Engineer: The target is a DUF2175 domain-containing protein from Thermoproteus: MKKWVCYVCGKDIVEGQMFTFTNKGPVHQACLQRAIAPKLYQSATDAALFELLSLANEGIVKIKSLEELIADEEAKRLAAEFRKSLEGFAARLTNKLVERIGA

The starting binder is a nanobody: QVQLQESGGGLVQAGGSLRLSCAASGHTFSNYEMGWFRQAPGKEREFVGAISYNGGYTSYADSVKDRFTISRDNAKNTVYLEMNNLKPEDTAVYYCAAVQGGWWYEDDEDEYDYWGQGTQVTVSS

Co-folded model of the target and the binder:
């Protein structure tokens, strides 16, 4: 099973966990939240961006589990397209947060 | 919807260096994971290396580790492969590849949705 190493906690990131890539490396979403929490409390914009990132990652994990249940190939392809779109938005949100607060 | 074009290939003597570029058009690709693959004559395409969308994670095949470096400039929508201490066995067509979203197996070509047409690198002994 492929795994990443979280740059904050040093522990593995495995399938089913919410994570993102920052310019410092892969990171659990919860670990990122802890690392940047002081700055999130100082900015409604940054707090909202992190909440949007969290929403996207929750969707990504959920859609991955649902894709395994879908037998109709066209419907499964549609679910995968939706997941990939959310992954793209999660990356954009992470990049914007990093730009704003240096995470 | 991403179109990729490699450039920078050519003929180089063993021990030399080359820098390949992979330019993307159609969309900004600061949210795309990128990979480099190569295919030597008569062989299957093999993984060379990969870089995460923000450059924070890189991975390399053992055969090129410490000699090749992947970087990216998202403002220019370009990924680079810097190849040093080239050997005749590095002779191949080099391809860049992209996917929007995370990969778990960055060395698996099936993870990538978009591919360039390739650039030839020939290393003479």
């Amino acid at each position: 099973m492929k795994k990443w190493v979280c740059y904050v906690c040093g522990k593995d990131i495995v399938e089913g966990q919410m994570f993102t890539f920052t310019n410092k490396g892969p990171v659990h979403q919860a670990c990122l939240q802890r690392a940047i929490a002081p700055k999130l409390y100082q900015s409604a914009t940054d707090a909202a961006l992190f909440e949007l990132l969290s929403l996207a990652n929750e969707g990504i994990v959920k859609i991955k589990s649902l894709e395994e249940l879908i037998a109709d190939e066209e419907a499964k392809r549609l679910a995968a397209e939706f997941r990939k779109s959310l992954e793209g938005f999660a990356a954009r949100l992470t990049n914007k947060l990093v730009e704003r607060i240096g995470a | 919807q991403v179109q990729l074009q490699e450039s920078g290939g050519g003929l180089v003597q063993a021990g030399g260096s080359l820098r390949l570029s992979c330019a993307a058009s159609g969309h900004t690709f600061s949210n795309y994971e990128m990979g480099w693959f190569r295919q030597a004559p008569g062989k299957e395409r093999e993984f060379v290396g990969a870089i995460s969308y923000n450059g924070g994670y890189t991975s390399y095949a053992d055969s090129v580790k410490d000699r090749f470096t992947i970087s990216r400039d998202n403002a220019k929508n370009t990924v680079y492969l810097e190849m040093n201490n080239l050997k005749p066995e590095d002779t191949a067509v080099y391809y860049c590849a992209a996917v929007q979203g995370g990969w778990w197996y960055e060395d698996d070509e099936d993870e990538y949705d978009y591919w360039g047409q390739g650039t030839q690198v020939t290393v003479s002994s």

Where is the site?

Analyst: It spans the target's strands around W4 and F19 to P26, nearby loops, and helical stretches from N57 to K64 and R83 to V98. Numbering is sequential along each chain, including the nanobody. All structures and binding effects here are computed, not measured.

Engineer: What do G101V and Y105W do in the binder's CDR3?

Analyst: The starting design has no reliable pose, so neither old residue has assignable contacts. The ranking is essentially unchanged. The variant cannot be placed either, and the start remains the working design.

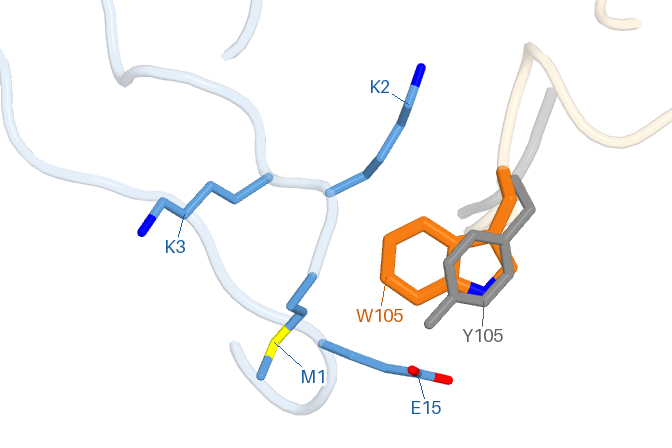
Y105W near target K2 and E15, with the old side chain gray, the new one orange and target residues blue. Each close-up shows one of several predicted models, with close polar atoms joined by dashes; the text goes by what most predictions agree on, which may be fewer bonds.

Engineer: And Y53V, in CDR2?

Analyst: The tyrosine's partners are likewise unknown. This variant ranks worse, with no dependable pose to explain why.

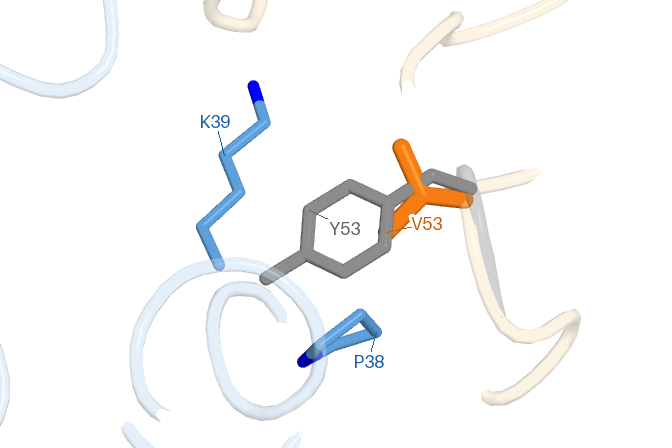
Y53V near target P38 and K39, with the old binder superposed on the new pose.

Engineer: Suppose that tyrosine becomes a leucine, Y53L.

Analyst: Predicted binding is weaker, and the pose stays uncertain. Like valine, leucine lacks the ring and hydroxyl, so either might matter.

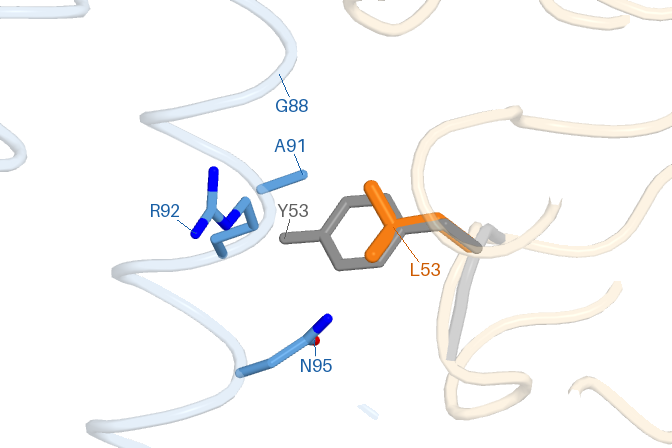
Y53L near target A91, R92 and N95, with the old binder superposed on the new pose.

Engineer: What about Y53L with G56S?

Analyst: G56, also in CDR2, has no assignable partner. The pair ranks lower and gives no trustworthy pose, so serine does not rescue the leucine.

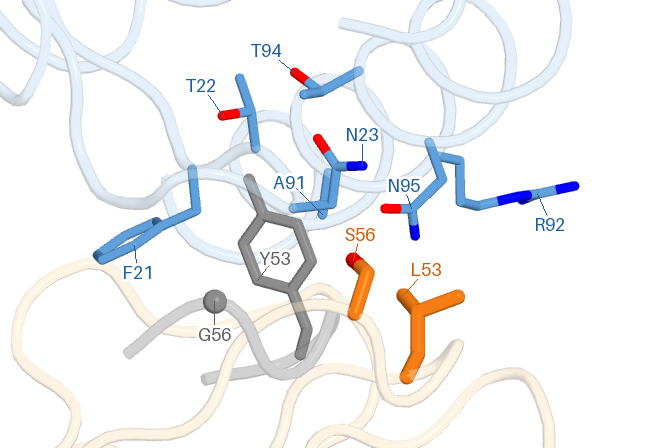
Y53L and G56S near target F21, T22 and A91.

Engineer: What does S30D do in CDR1?

Analyst: The serine's contacts are unknown. Computed binding goes up, and this becomes the working design. A credible pose appears, with D30 making a backbone hydrogen bond to target N95. That bond does not explain the preference for aspartate, which may help shape the loop.

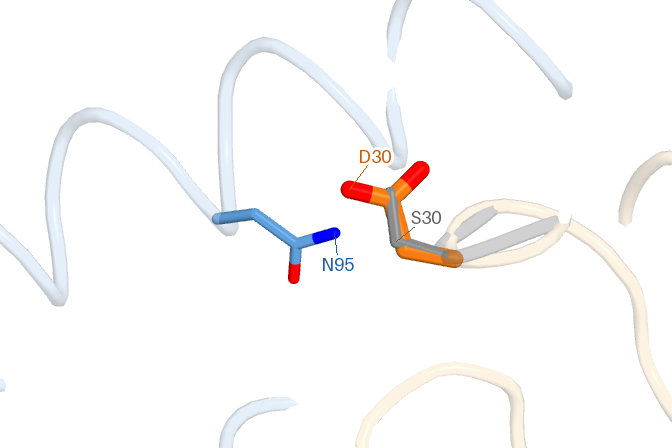
S30D beside target N95.

Engineer: How do N31H and Y53T fare together?

Analyst: Binder N31 hydrogen-bonds to the backbone of target G88 and rests against R92. Binder Y53 hydrogen-bonds to target T20 and the F21 backbone, and lies against F21 and A91. The variant ranks far worse, and the pose is no longer reliable. Threonine probably cannot bridge strand and helix as tyrosine does, consistent with the other replacements there, but the histidine may share the blame.

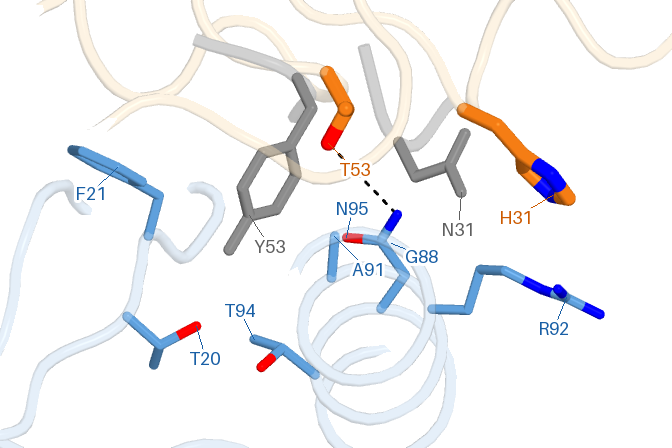
Y53T and N31H near target T20, F21, G88 and R92.

Engineer: And G101D?

Analyst: The glycine only grazes target E87 and G88. Predicted binding is much weaker, and the binder cannot be placed with confidence. Aspartate may crowd the helix and put negative charge beside E87.

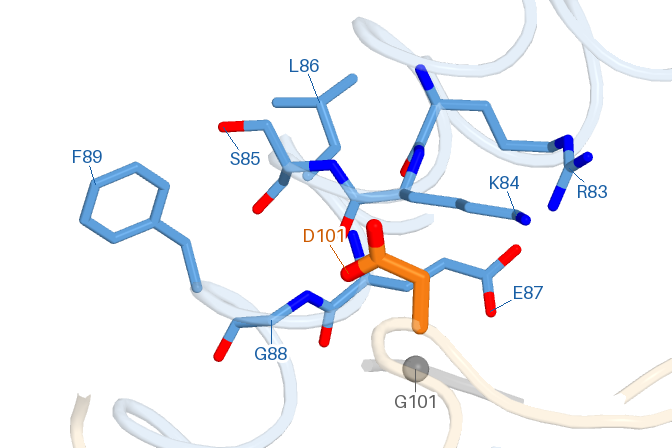
G101D near target E87 and G88, with the variant superposed on the earlier pose.

Engineer: What happens with Q100E and W103R in CDR3?

Analyst: Binder Q100 sits against target G88, and W103 against target W4 and F21. The pair ranks higher and is carried forward. E100 keeps the G88 contact and adds a salt bridge to target R92. R103 lies along target F19 and E87, hydrogen-bonding to the F19 backbone and to target N57. These polar partners plausibly suit the new charges, though neither mutation can be credited alone.

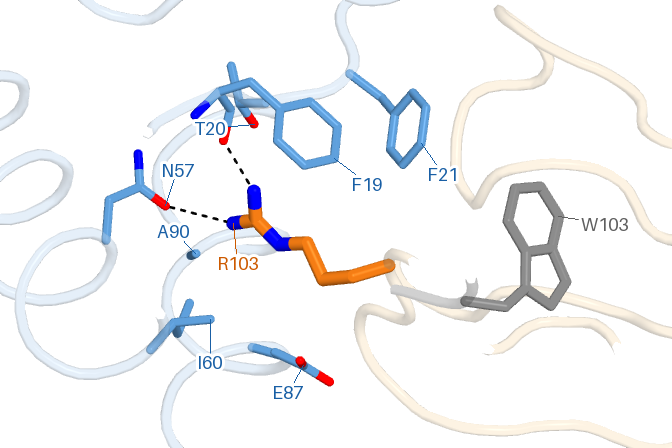
W103R among target F19, N57 and E87.

Engineer: What about W104F next door?

Analyst: The tryptophan covers target K2, W4, V14, E15 and F19. Computed binding goes down, so W104 stays for now. The smaller ring meets only target W4 and F21, binder Y105 leaves target K64, and binder E111 swaps its salt bridge from R83 to K84. Reduced coverage may be the cost in this setting.

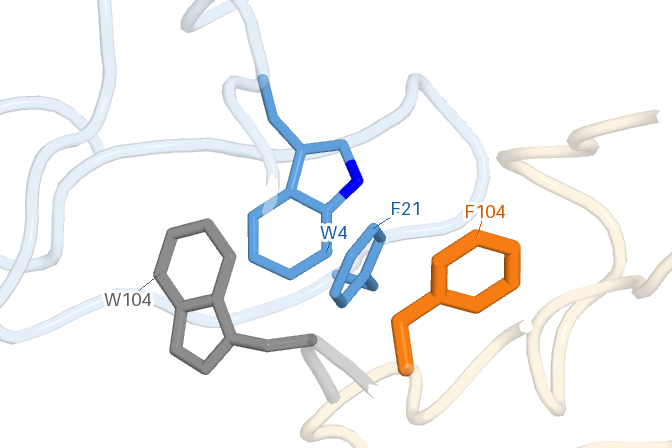
W104F against target W4 and F21, with the old binder superposed on the new pose.

Engineer: And W104F combined with Y57V?

Analyst: W104 starts with those same contacts, while binder Y57 in CDR2 touches target W4, F21 and P26. This combination ranks better and becomes the working design. V57 keeps the tyrosine's partners and adds target G25, F104 again meets W4 and F21, and binder S59 hydrogen-bonds to target K2. Since W104F alone ranks lower, Y57V makes the difference here, perhaps by letting both loops settle around W4 and F21.

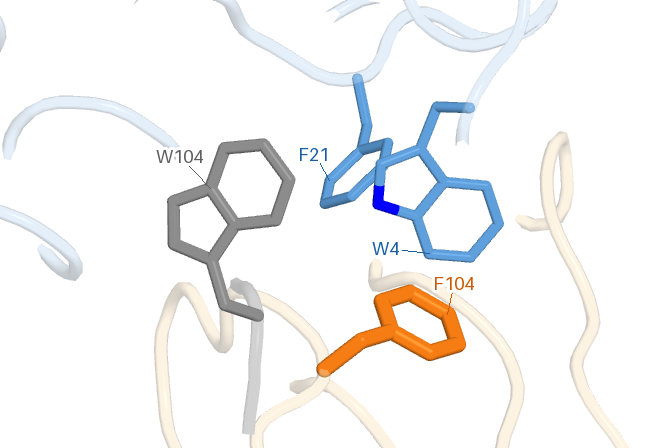
W104F from the double variant against target W4 and F21, with the old binder superposed on the new pose.

Engineer: What does E33A do in CDR1?

Analyst: The glutamate has no lasting contact with the target. The variant ranks worse, so it is set aside. Alanine makes no steady contact either, but binder N31 loses its hydrogen bond to target N95, and binder Y105 loses target E87. The effect is presumably indirect.

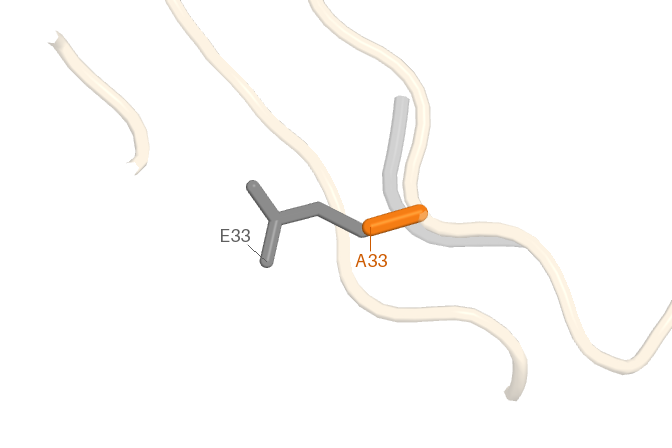
E33A, with no target residue close enough to draw.

Engineer: And V57F?

Analyst: The valine touches target W4, F21, G25 and P26. Predicted binding is stronger, and F57 joins the working design. The ring keeps W4, G25 and P26 but gives up F21. Binder N54 gains a hydrogen bond to target N95, while S59 loses its bond to K2. These trades do not clearly explain the gain, though this patch seems to accept nonpolar side chains of different sizes.

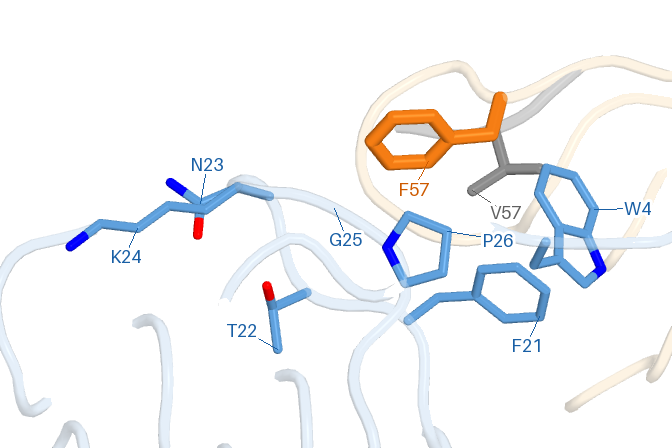
V57F near target W4, G25 and P26.

Engineer: What if E33A, S52M, F57V and E106I come together?

Analyst: Binder E33 has no steady partner, S52 in CDR2 touches target F21, F57 has the contacts just described, and E106 in CDR3 brushes target K2. Computed binding goes up, and all four are kept. M52 reaches both W4 and F21, V57 regains F21, and binder G55 forms a backbone-to-backbone hydrogen bond with target T22. A33 and I106 make no lasting contact. Methionine may cover the aromatic patch better, but no mutation is isolated, and both A33 and V57 rank lower in earlier single comparisons.

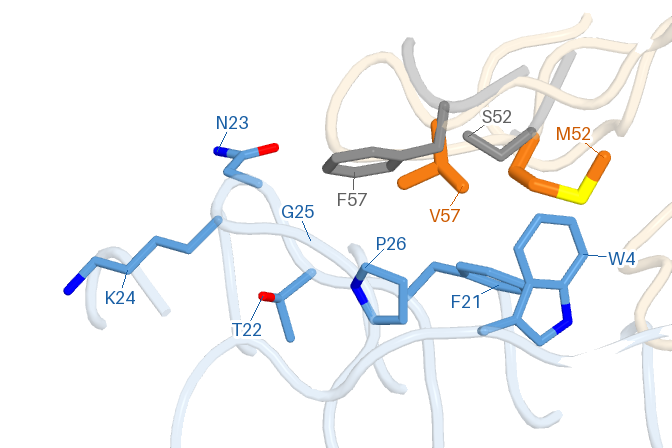
F57V and S52M near target W4, F21, G25 and P26.

Engineer: How about V57S, G102N, F104Y and Y105G?

Analyst: V57 holds its patch, and binder G102 skims target F21 and E87. F104 now nestles among target K2, W4, I13, V14, E15 and F19. Y105 hydrogen-bonds to target E15 and K64 and leans on K64 and R83. The set ranks lower and is dropped. S57 loses G25, N102 still only skims its neighbors, Y104 shifts to E15 and K64, and G105 holds nothing steadily. Losing both rings' earlier contacts is a likely cause, though the effects cannot be separated.

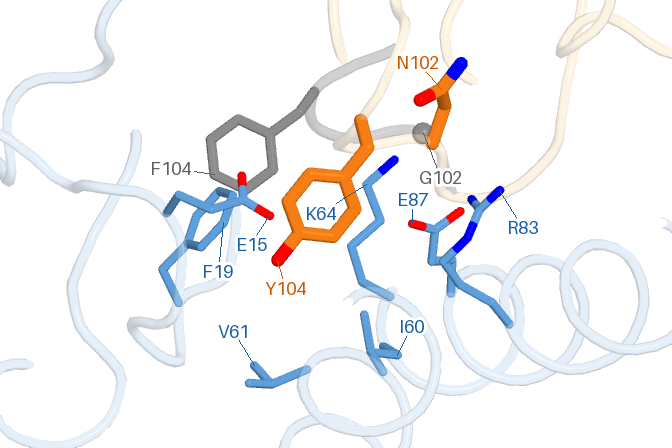
F104Y and G102N near target E15, K64 and E87.

Engineer: What does G101H do?

Analyst: The glycine lightly touches target E87, G88 and A91. Computed binding goes down sharply. Histidine presses against G88 and A91, and although binder R103 gains a salt bridge to E87, the E100 bridge to R92 and the G55 bond to T22 disappear. As with aspartate, a side chain here probably displaces the loop. The earlier valine says little, since that comparison has no reliable pose.

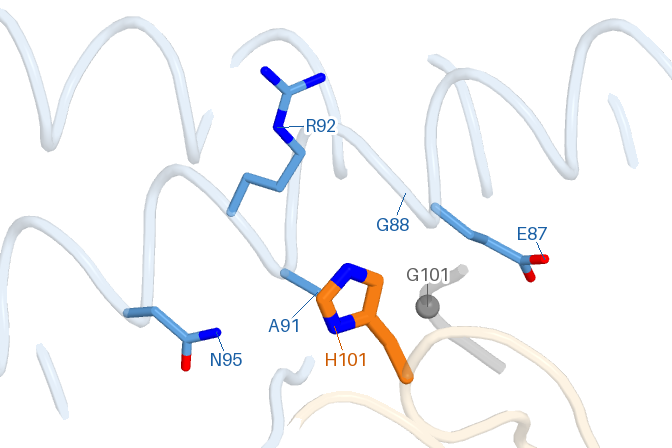
G101H beside target E87, G88 and A91.

Engineer: And S59T with Y112H?

Analyst: Binder S59 in CDR2 hydrogen-bonds to target K2 and touches W4, while Y112 in CDR3 has no steady partner. Predicted binding is far weaker, and no reliable pose remains. Threonine's extra methyl might crowd W4, or Y112 might support its own loop, but the contacts do not settle it.

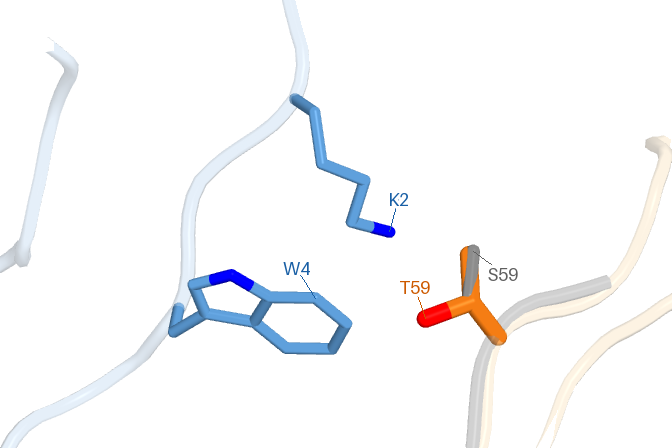
S59T near target K2 and W4, with the variant superposed on the earlier pose.

Engineer: Which design comes out best overall?

Analyst: The one carrying S30D, E33A, S52M, Y57V, Q100E, W103R, W104F and E106I. It ranks far better than the start and has a confidently predicted interface: QVQLQESGGGLVQAGGSLRLSCAASGHTFDNYAMGWFRQAPGKEREFVGAIMYNGGVTSYADSVKDRFTISRDNAKNTVYLEMNNLKPEDTAVYYCAAVEGGRFYIDDEDEYDYWGQGTQVTVSS

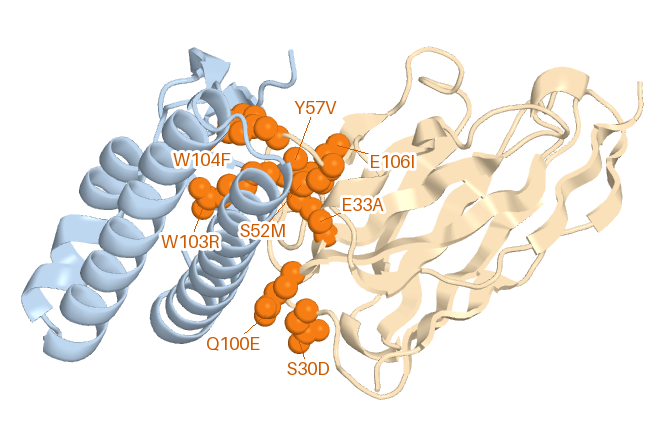
The final complex, with the target pale blue, the binder pale orange and side chains that differ from the start as orange spheres.

Engineer: What does this target want from a binder?

Analyst: The predictions favor nonpolar cover for target W4, F19 and F21, supplied by binder M52, V57 and F104, with the preferred sizes apparently depending on their neighbors. They favor tyrosine at binder 53, spanning strand and helix, and polar contacts from D30, N31 and N54 to target N95.

Around that core, acidic binder residues meet the basic helix: E100 pairs with R92, E111 with R83, and D113 with K84. Binder R103 hydrogen-bonds to the F19 backbone and target N57, Y105 to E15 and K64, and S59 to K2.

The predictions argue against replacing Y53 with a smaller side chain, or putting charge or bulk at G101. They also suggest caution with combinations that make positions 57 and 104 more polar while stripping Y105, or that change S59 and Y112 together.